The target is a TfoX-like protein from Solirubrobacter: MAYDERVAERVRELIAVRPDVVEKRMFGGLGWMLRGNMAVGAMSTGGLLVRVEPEEVEALIREPHVGTFGREGSKPMKGFVVVEPDGLSEAEFADWVDRGCDRALSLPAK

The starting binder is a nanobody: QVQLVESGGGLVRTGGSLRLSCAASGSISEIYEAKWYRQAPGLQREWIATIDIEGDTKYASSVEGRFTGSRENEETVYLYLNNLEPEDTAVYYCEVSFLLSADDYWGQGTQVTVSS

Predicted structure:
Amino acid sequence: MAYDERVAERVRELIAVRPDVVEKRMFGGLGWMLRGNMAVGAMSTGGLLVRVEPEEVEALIREPHVGTFGREGSKPMKGFVVVEPDGLSEAEFADWVDRGCDRALSLPAK
Amino acid sequence: QVQLVESGGGLVRTGGSLRLSCAASGSISEIYEAKWYRQAPGLQREWIATIDIEGDTKYASSVEGRFTGSRENEETVYLYLNNLEPEDTAVYYCEVSFLLSADDYWGQGTQVTVSS
Repeated sequence: MAYDERVAERVRELIAVRPDVVEKRMFGGLGWMLRGNMAVGAMSTGGLLVRVEPEEVEALIREPHVGTFGREGSKPMKGFVVVEPDGLSEAEFADWVDRGCDRALSLPAK
Repeated sequence: QVQLVESGGGLVRTGGSLRLSCAASGSISEIYEAKWYRQAPGLQREWIATIDIEGDTKYASSVEGRFTGSRENEETVYLYLNNLEPEDTAVYYCEVSFLLSADDYWGQGTQVTVSS
């Protein structure tokens, strides 16, 4: 299975109101693109990948259920965090999806 | 199924240049990170370059200033090999990870041979 279907369905419900979101099957998961930039992704490991300001990563990963994106022992990927959805209320999950979408919209179209 | 292919190797004289490519196929994922390695006969595989998703690069001291990594697009990265020397003779490999994936993938390698 290329992504966690429960996470994907939760994301779909939240993004249904946004025009121009493109759902893209990707190796390792399912991504939601805004103007060619990934906003969020449902990872095959069950996490939610969220695009954020690069400067925010250090602060965000101090929160419970939030970690860096990247392999153990490698430099953390700039501009992304991984959020574990099982620890979130519905409202918290929605806020993370909105954060990722807002960040992707702030970037130049690809 | 994802398929990763290195290409661009060959025979070149000392001082020559080559462009290696590492291309993913069968996937719509963006390459999140690519690392280049090489293995000379009888030696251990050594890391030589990393290109991250933002295009930032890092090099081993043995190749810095001579080799340049770049990202061509979502599925392809290059390694430019300049001022090649006989000790650069090796099989060159790329190792990639994709956005959203937990696993790394390796190509089969491309041979670079530098003659004196």

The site centres on target strands bearing hydrophobic Met26, Met38, Leu49 and Phe80, beside Gly28, Gly29 and the loop aromatics Phe27 and Phe69. It also includes positively charged Arg71, Lys78, Arg103 and Lys110. Numbering is sequential along each chain and follows no antibody scheme. All structures and outcomes here are computed, and would need experiments to confirm them.

Problem: The starting design has no reliably modelled pose, so its contacts are unknown. What does the CDR3 swap S101D do to target engagement?

Solution: Probably little or nothing. The added negative charge leaves the pose uncertain, and the start remains the running best.

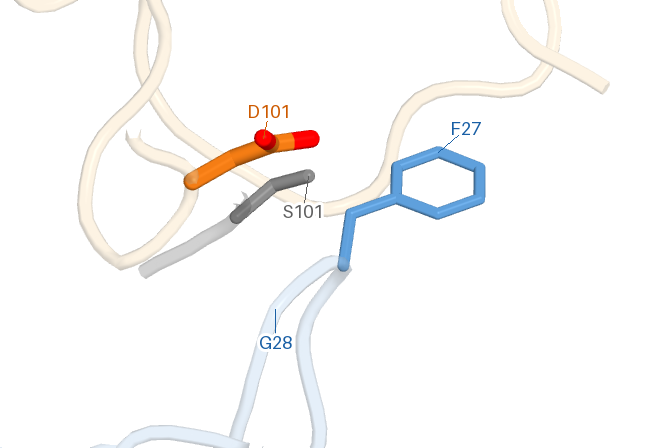
S101D near target Phe27 and Gly28, with the old side chain gray, the new one orange and target residues blue. In every panel, a dashed line is a polar contact in that particular model; the description keeps to bonds found in a majority of the models.

Problem: S29I/L100T adds a hydrophobic side chain to CDR1 and puts a smaller, more polar one in CDR3. Good idea or bad idea for binding?

Solution: Bad idea; predicted binding drops. With no dependable pose, contacts cannot say why.

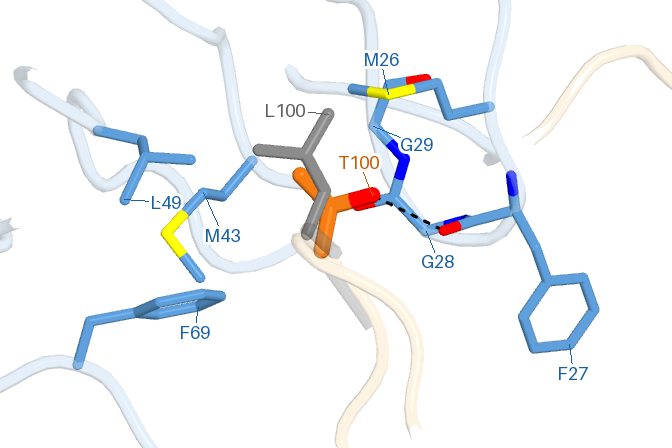
L100T with target residues including Met26, Phe27, Met43 and Leu49.

Problem: I28L/E54K reshapes a CDR1 side chain and reverses a CDR2 charge. What is the predicted effect on binding?

Solution: Decline. The pose stays unresolved, and either swap could be responsible.

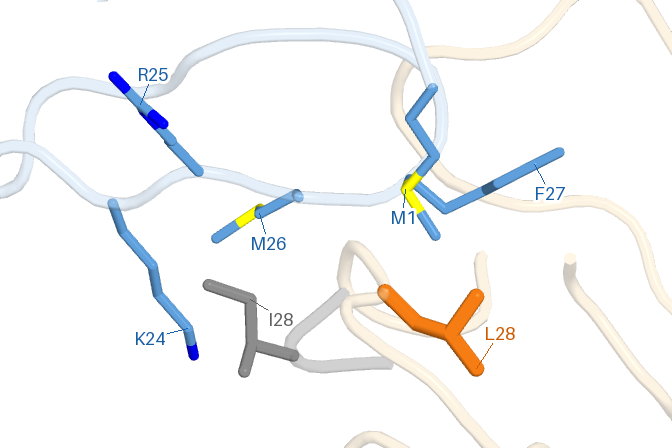
I28L near target Lys24, Arg25, Met26 and Phe27.

Problem: D52V/F98Y removes a CDR2 charge and adds a hydroxyl to a CDR3 ring. What do you predict for engagement?

Solution: Probably about the same. The nanobody still has no clear placement, and neither swap is kept.

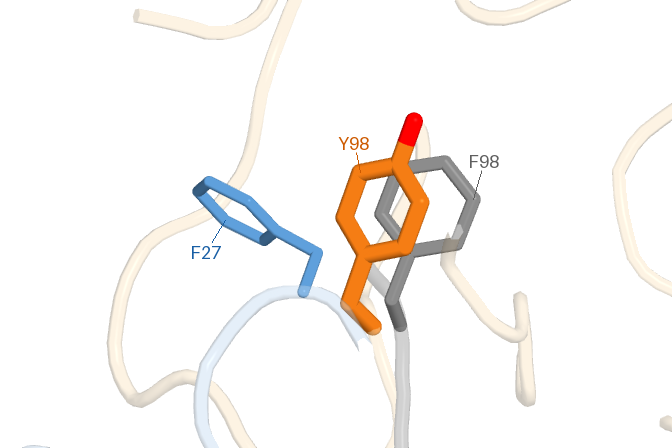
F98Y beside target Phe27.

Problem: Y32E/Y105K trades tyrosines in CDR1 and CDR3 for charged residues. Good idea or bad?

Solution: Bad; computed binding falls. Losing aromatic surface may hurt, though there is no trustworthy pose to check.

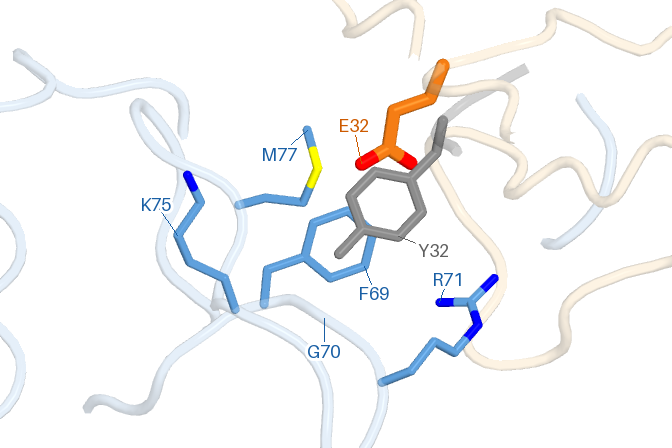
Y32E with target residues including Phe69, Arg71 and Met77.

Problem: L99E/D104W puts an acid at one CDR3 position and replaces another with a large aromatic. Which word describes the expected binding?

Solution: Weaker. The placement remains too uncertain to suggest a cause.

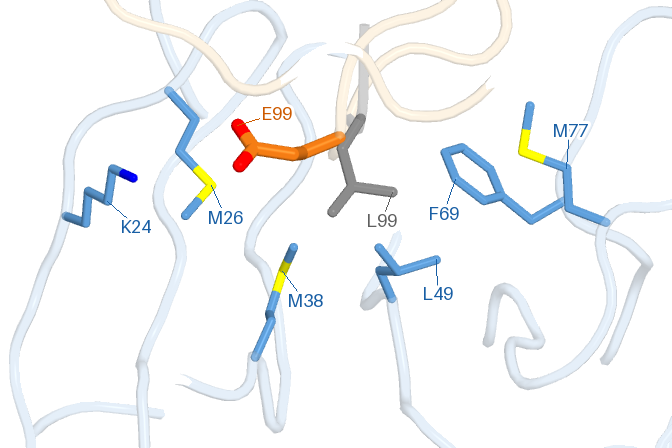
L99E with target residues including Met26, Met38 and Leu49.

Problem: E33W/L100E brings tryptophan into CDR1 and glutamate into CDR3. How does engagement respond?

Solution: It probably weakens. No pose is settled, so the contributions of the two swaps are unknown.

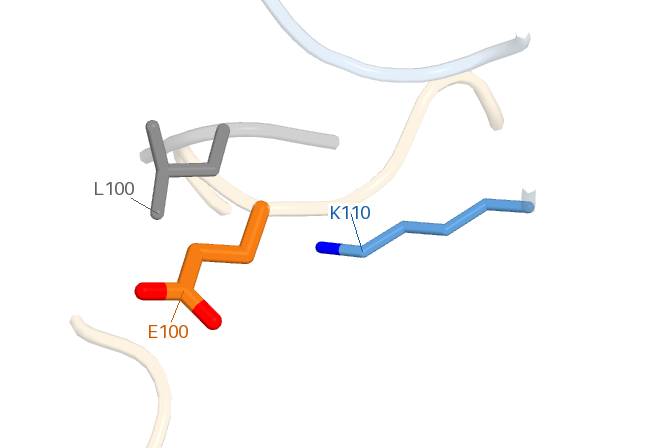
L100E near target Lys110, with the old binder laid onto the new pose.

Problem: L100R/D104R places two arginines in CDR3. Is that a good idea for binding?

Solution: No, predicted binding drops, again without a clear pose. Repulsion from the site's positive charges is one possibility. Another is the loss of binder Leu100, since every pair making it more polar has fared worse.

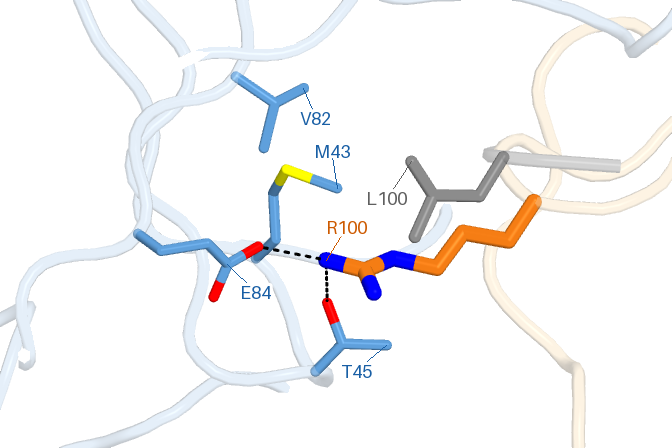
L100R near target Met43, Thr45, Val82 and Glu84, with the old binder laid onto the new pose.

Problem: I28P/D104F puts proline in CDR1 and exchanges a CDR3 acid for an aromatic ring. What is your prediction for binding?

Solution: Improvement, and the computed gain is large. This becomes the running best, with a pose clear enough to read. Binder Pro28 makes a backbone-to-backbone hydrogen bond with target Phe27, while binder Phe104 has no consistent target contact. Proline may stiffen CDR1 in a useful shape, and phenylalanine may alter how CDR3 sits, but this trial cannot divide the credit.

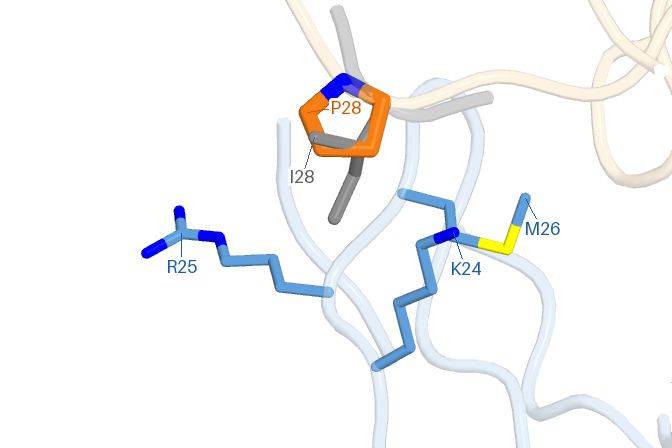
I28P near target Lys24, Arg25 and Met26.

Problem: Binder Tyr32 rests against target Met77 and hydrogen-bonds to the Lys78 backbone, while binder Ser101 touches target Phe27. What does Y32F/S101D do to engagement?

Solution: It probably weakens it. The new Phe32 meets target Phe69, Met77 and Phe80, and Asp101 still touches Phe27. However, the hydrogen bond is gone, as is binder Glu54's salt bridge to target Lys78. Those losses, or the cost of placing a carboxylate against an aromatic ring, may outweigh the added packing.

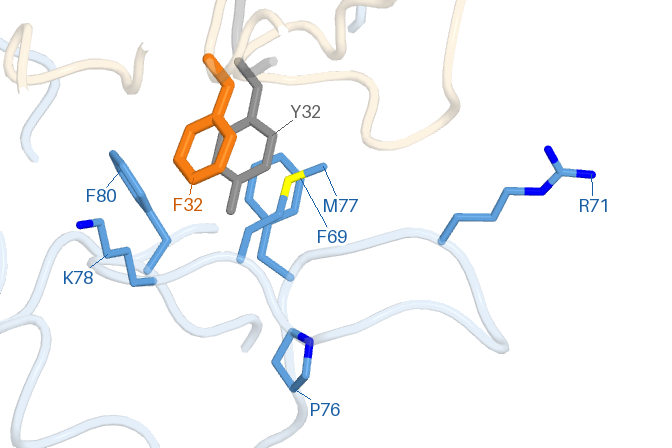
Y32F with target residues including Phe69, Met77, Lys78 and Phe80.

Problem: In CDR2, Ile53 only grazes target Lys78 and Phe80, while Glu54 lies against that lysine and forms a salt bridge with it. Is I53F/E54S a good idea or a bad one?

Solution: A bad one; modelled binding drops. Binder Phe53 packs against target Arg51 and Phe80, but Ser54 makes no lasting contact, and binder Asp52 also loses its bridge to Lys78. The larger ring apparently does not repay the lost charge pairing.

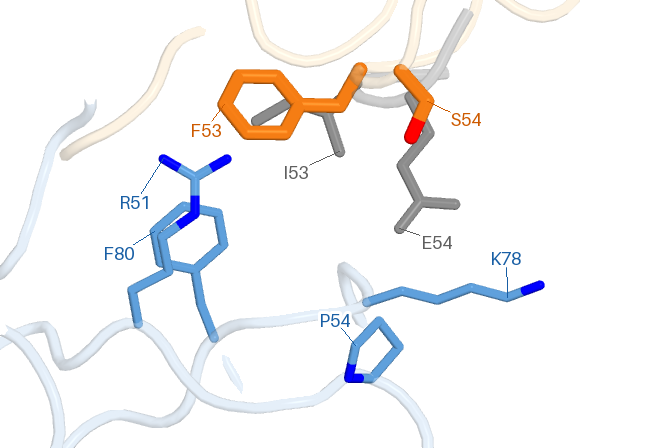
I53F/E54S near target Arg51, Pro54, Lys78 and Phe80.

Problem: CDR3's Leu100 nestles against target Gly28, Gly29, Leu30, Met38, Gly41 and Leu49. What verdict predicts binding after L100F?

Solution: Decline, and a steep one by computation. Phe100 occupies the same patch, reaching target Met26 and Met43 but leaving Leu30. Binder Pro28 and Phe98 lose their hold on target Phe27, and the binder's own Arg71 comes near the like charge of target Lys110. Binder Ser29 gains contact with target Met26, and binder Glu54 switches from target Lys78 to Arg103. The rigid ring probably fits this glycine-lined hollow poorly and shifts the surrounding interface.

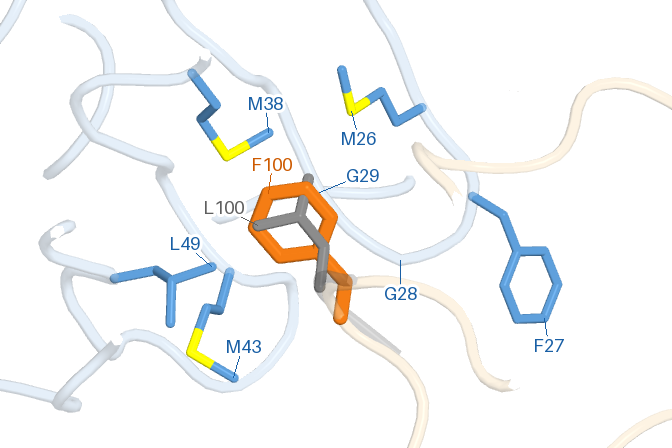
L100F with target residues including Gly28, Gly29, Met38 and Leu49.

Problem: Binder Tyr32 still contacts target Met77 and the Lys78 backbone, while CDR3's Ser97 has no regular partner. What do you expect of engagement with Y32F/S97Q?

Solution: Probably stronger engagement, and both swaps enter the running best. Phe32 lies against target Phe69 and Phe80, and Gln97 also reaches Phe69. Binder Glu95 gains a salt bridge to target Arg71, though binder Ser101 leaves target Phe27. Since Y32F fares worse alongside S101D, its partner seems to matter. Glutamine's longer reach may help cover Phe69, but neither swap is tested alone.

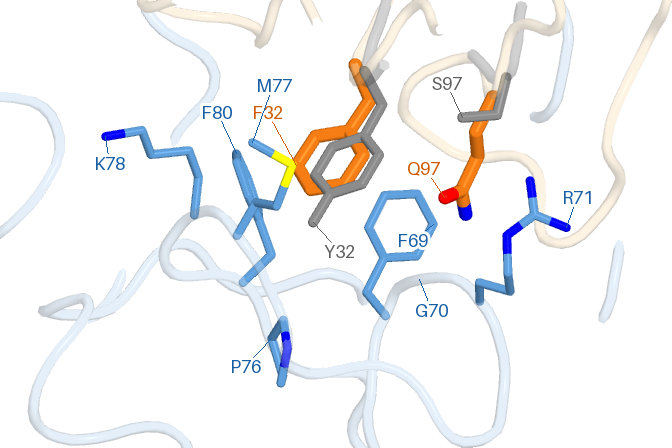
Y32F/S97Q with target residues including Phe69, Arg71 and Phe80.

Problem: CDR1's Glu30 forms a salt bridge with target Lys110, and CDR2's Thr50 makes no sustained contact. E30W/T50I: good idea or bad?

Solution: Bad; expected affinity falls. Trp30 settles against target Met26, Met33 and Met38, Ile50 finds no steady partner, and binder Phe32 loses target Phe80. The salt bridge may be worth more than the new hydrophobic contact, though an indirect cost from Ile50 is also possible.

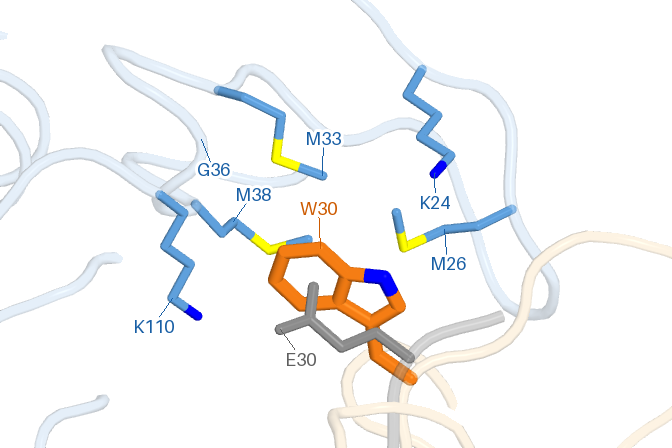
E30W with target residues including Met26, Met33, Met38 and Lys110.

Problem: In CDR3, Leu99 sits among target Met38, Leu49, Phe69 and Phe80, and Tyr105 leans on target Phe27. How would you sum up binding after L99Y/Y105M?

Solution: Decline, predicted to be large. Tyr99 keeps only Met38 and Phe80, and Met105 merely brushes Phe27, which binder Ser101 now touches again. Binder Glu30 moves from target Lys110 to Lys24, while target Lys78 loses its packing with binder Asp52 and its bridge to binder Asp56. Tyrosine may be too long and polar for leucine's place, but losing the ring at 105 could also contribute.

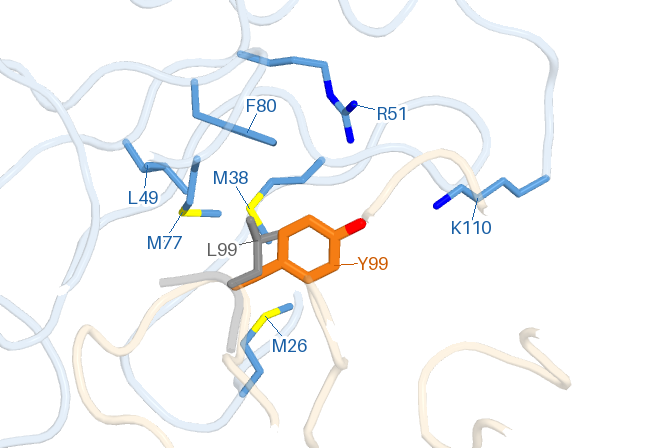
L99Y with target residues including Met38, Leu49 and Phe80.

Problem: CDR2's Asp56 forms a salt bridge with target Lys78. What follows for engagement from D56N, which keeps the size but removes the charge?

Solution: Probably stronger engagement, making this the running best. Asn56 has no persistent target contact, but binder Lys58 gains a hydrogen bond to the backbone of target Lys75. With binder Asp52 also available to Lys78, the lost bridge may be dispensable, and removing the charge may free Lys58 to reach the target.

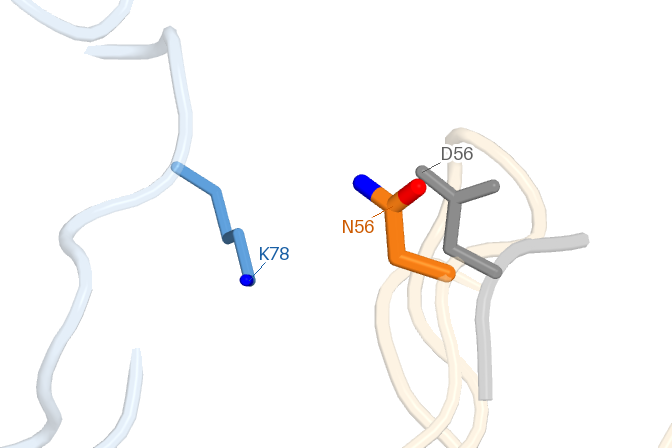
D56N beside target Lys78.

Problem: Binder Pro28 shares a backbone hydrogen bond with target Phe27. Is P28I, which restores the starting residue, a good idea or a bad one?

Solution: A bad one; predicted binding drops, so proline stays. Ile28 keeps that bond, but binder Asp52 stops packing against target Lys78, and binder Lys58 loses its bond to target Lys75. Proline's benefit therefore probably lies in restraining the loop's shape.

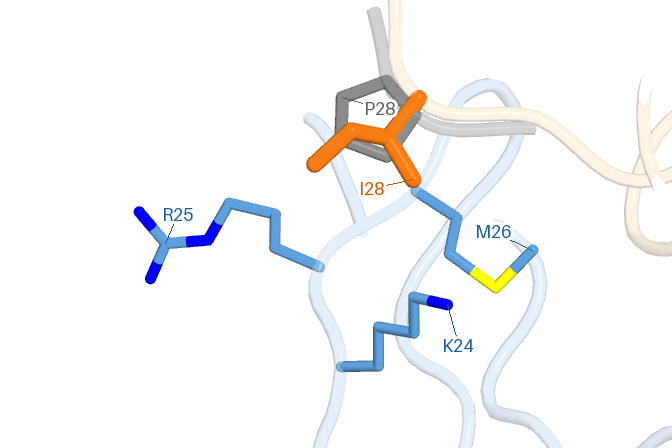
P28I near target Lys24, Arg25 and Met26.

The overall best carries I28P/Y32F/D56N/S97Q/D104F and is predicted to bind far better than the start, with a confidently modelled interface: QVQLVESGGGLVRTGGSLRLSCAASGSPSEIFEAKWYRQAPGLQREWIATIDIEGNTKYASSVEGRFTGSRENEETVYLYLNNLEPEDTAVYYCEVQFLLSADFYWGQGTQVTVSS

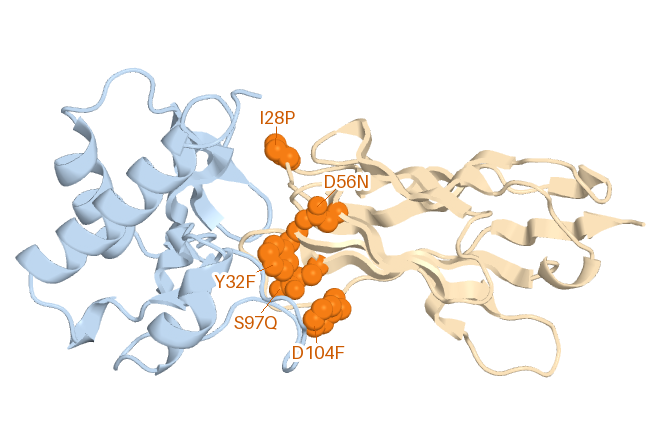
The final complex, with the target pale blue, the binder pale orange and side chains that differ from the start as orange spheres.

What, then, does this target want? At the centre, the predictions favor two binder leucines: Leu99 against target Met38, Leu49 and Phe80, and Leu100 in the hollow around target Gly28, Gly29 and Gly41. They also favor covering the target's aromatic rings, with binder Val2, Phe98 and Tyr105 on Phe27, binder Phe32 and Gln97 on Phe69, and binder Phe32 and Ile53 on Phe80. Proline is preferred to isoleucine at binder position 28, and neutral asparagine to aspartate at 56.

Around that core, the favored design meets positive charges with acids: binder Glu30 and Glu74 pair with target Lys110, Asp52 with target Lys78, Glu54 with target Arg103, and Glu95 with target Arg71. Binder Phe104 also ends up resting against that last arginine.

The clearest predicted warning is against phenylalanine at position 100, even though it is hydrophobic. Paired swaps argue less directly against polar or charged replacements for either leucine, giving up the ring at 105, and trading the acids at 30 or 54 for extra hydrophobic bulk there or nearby.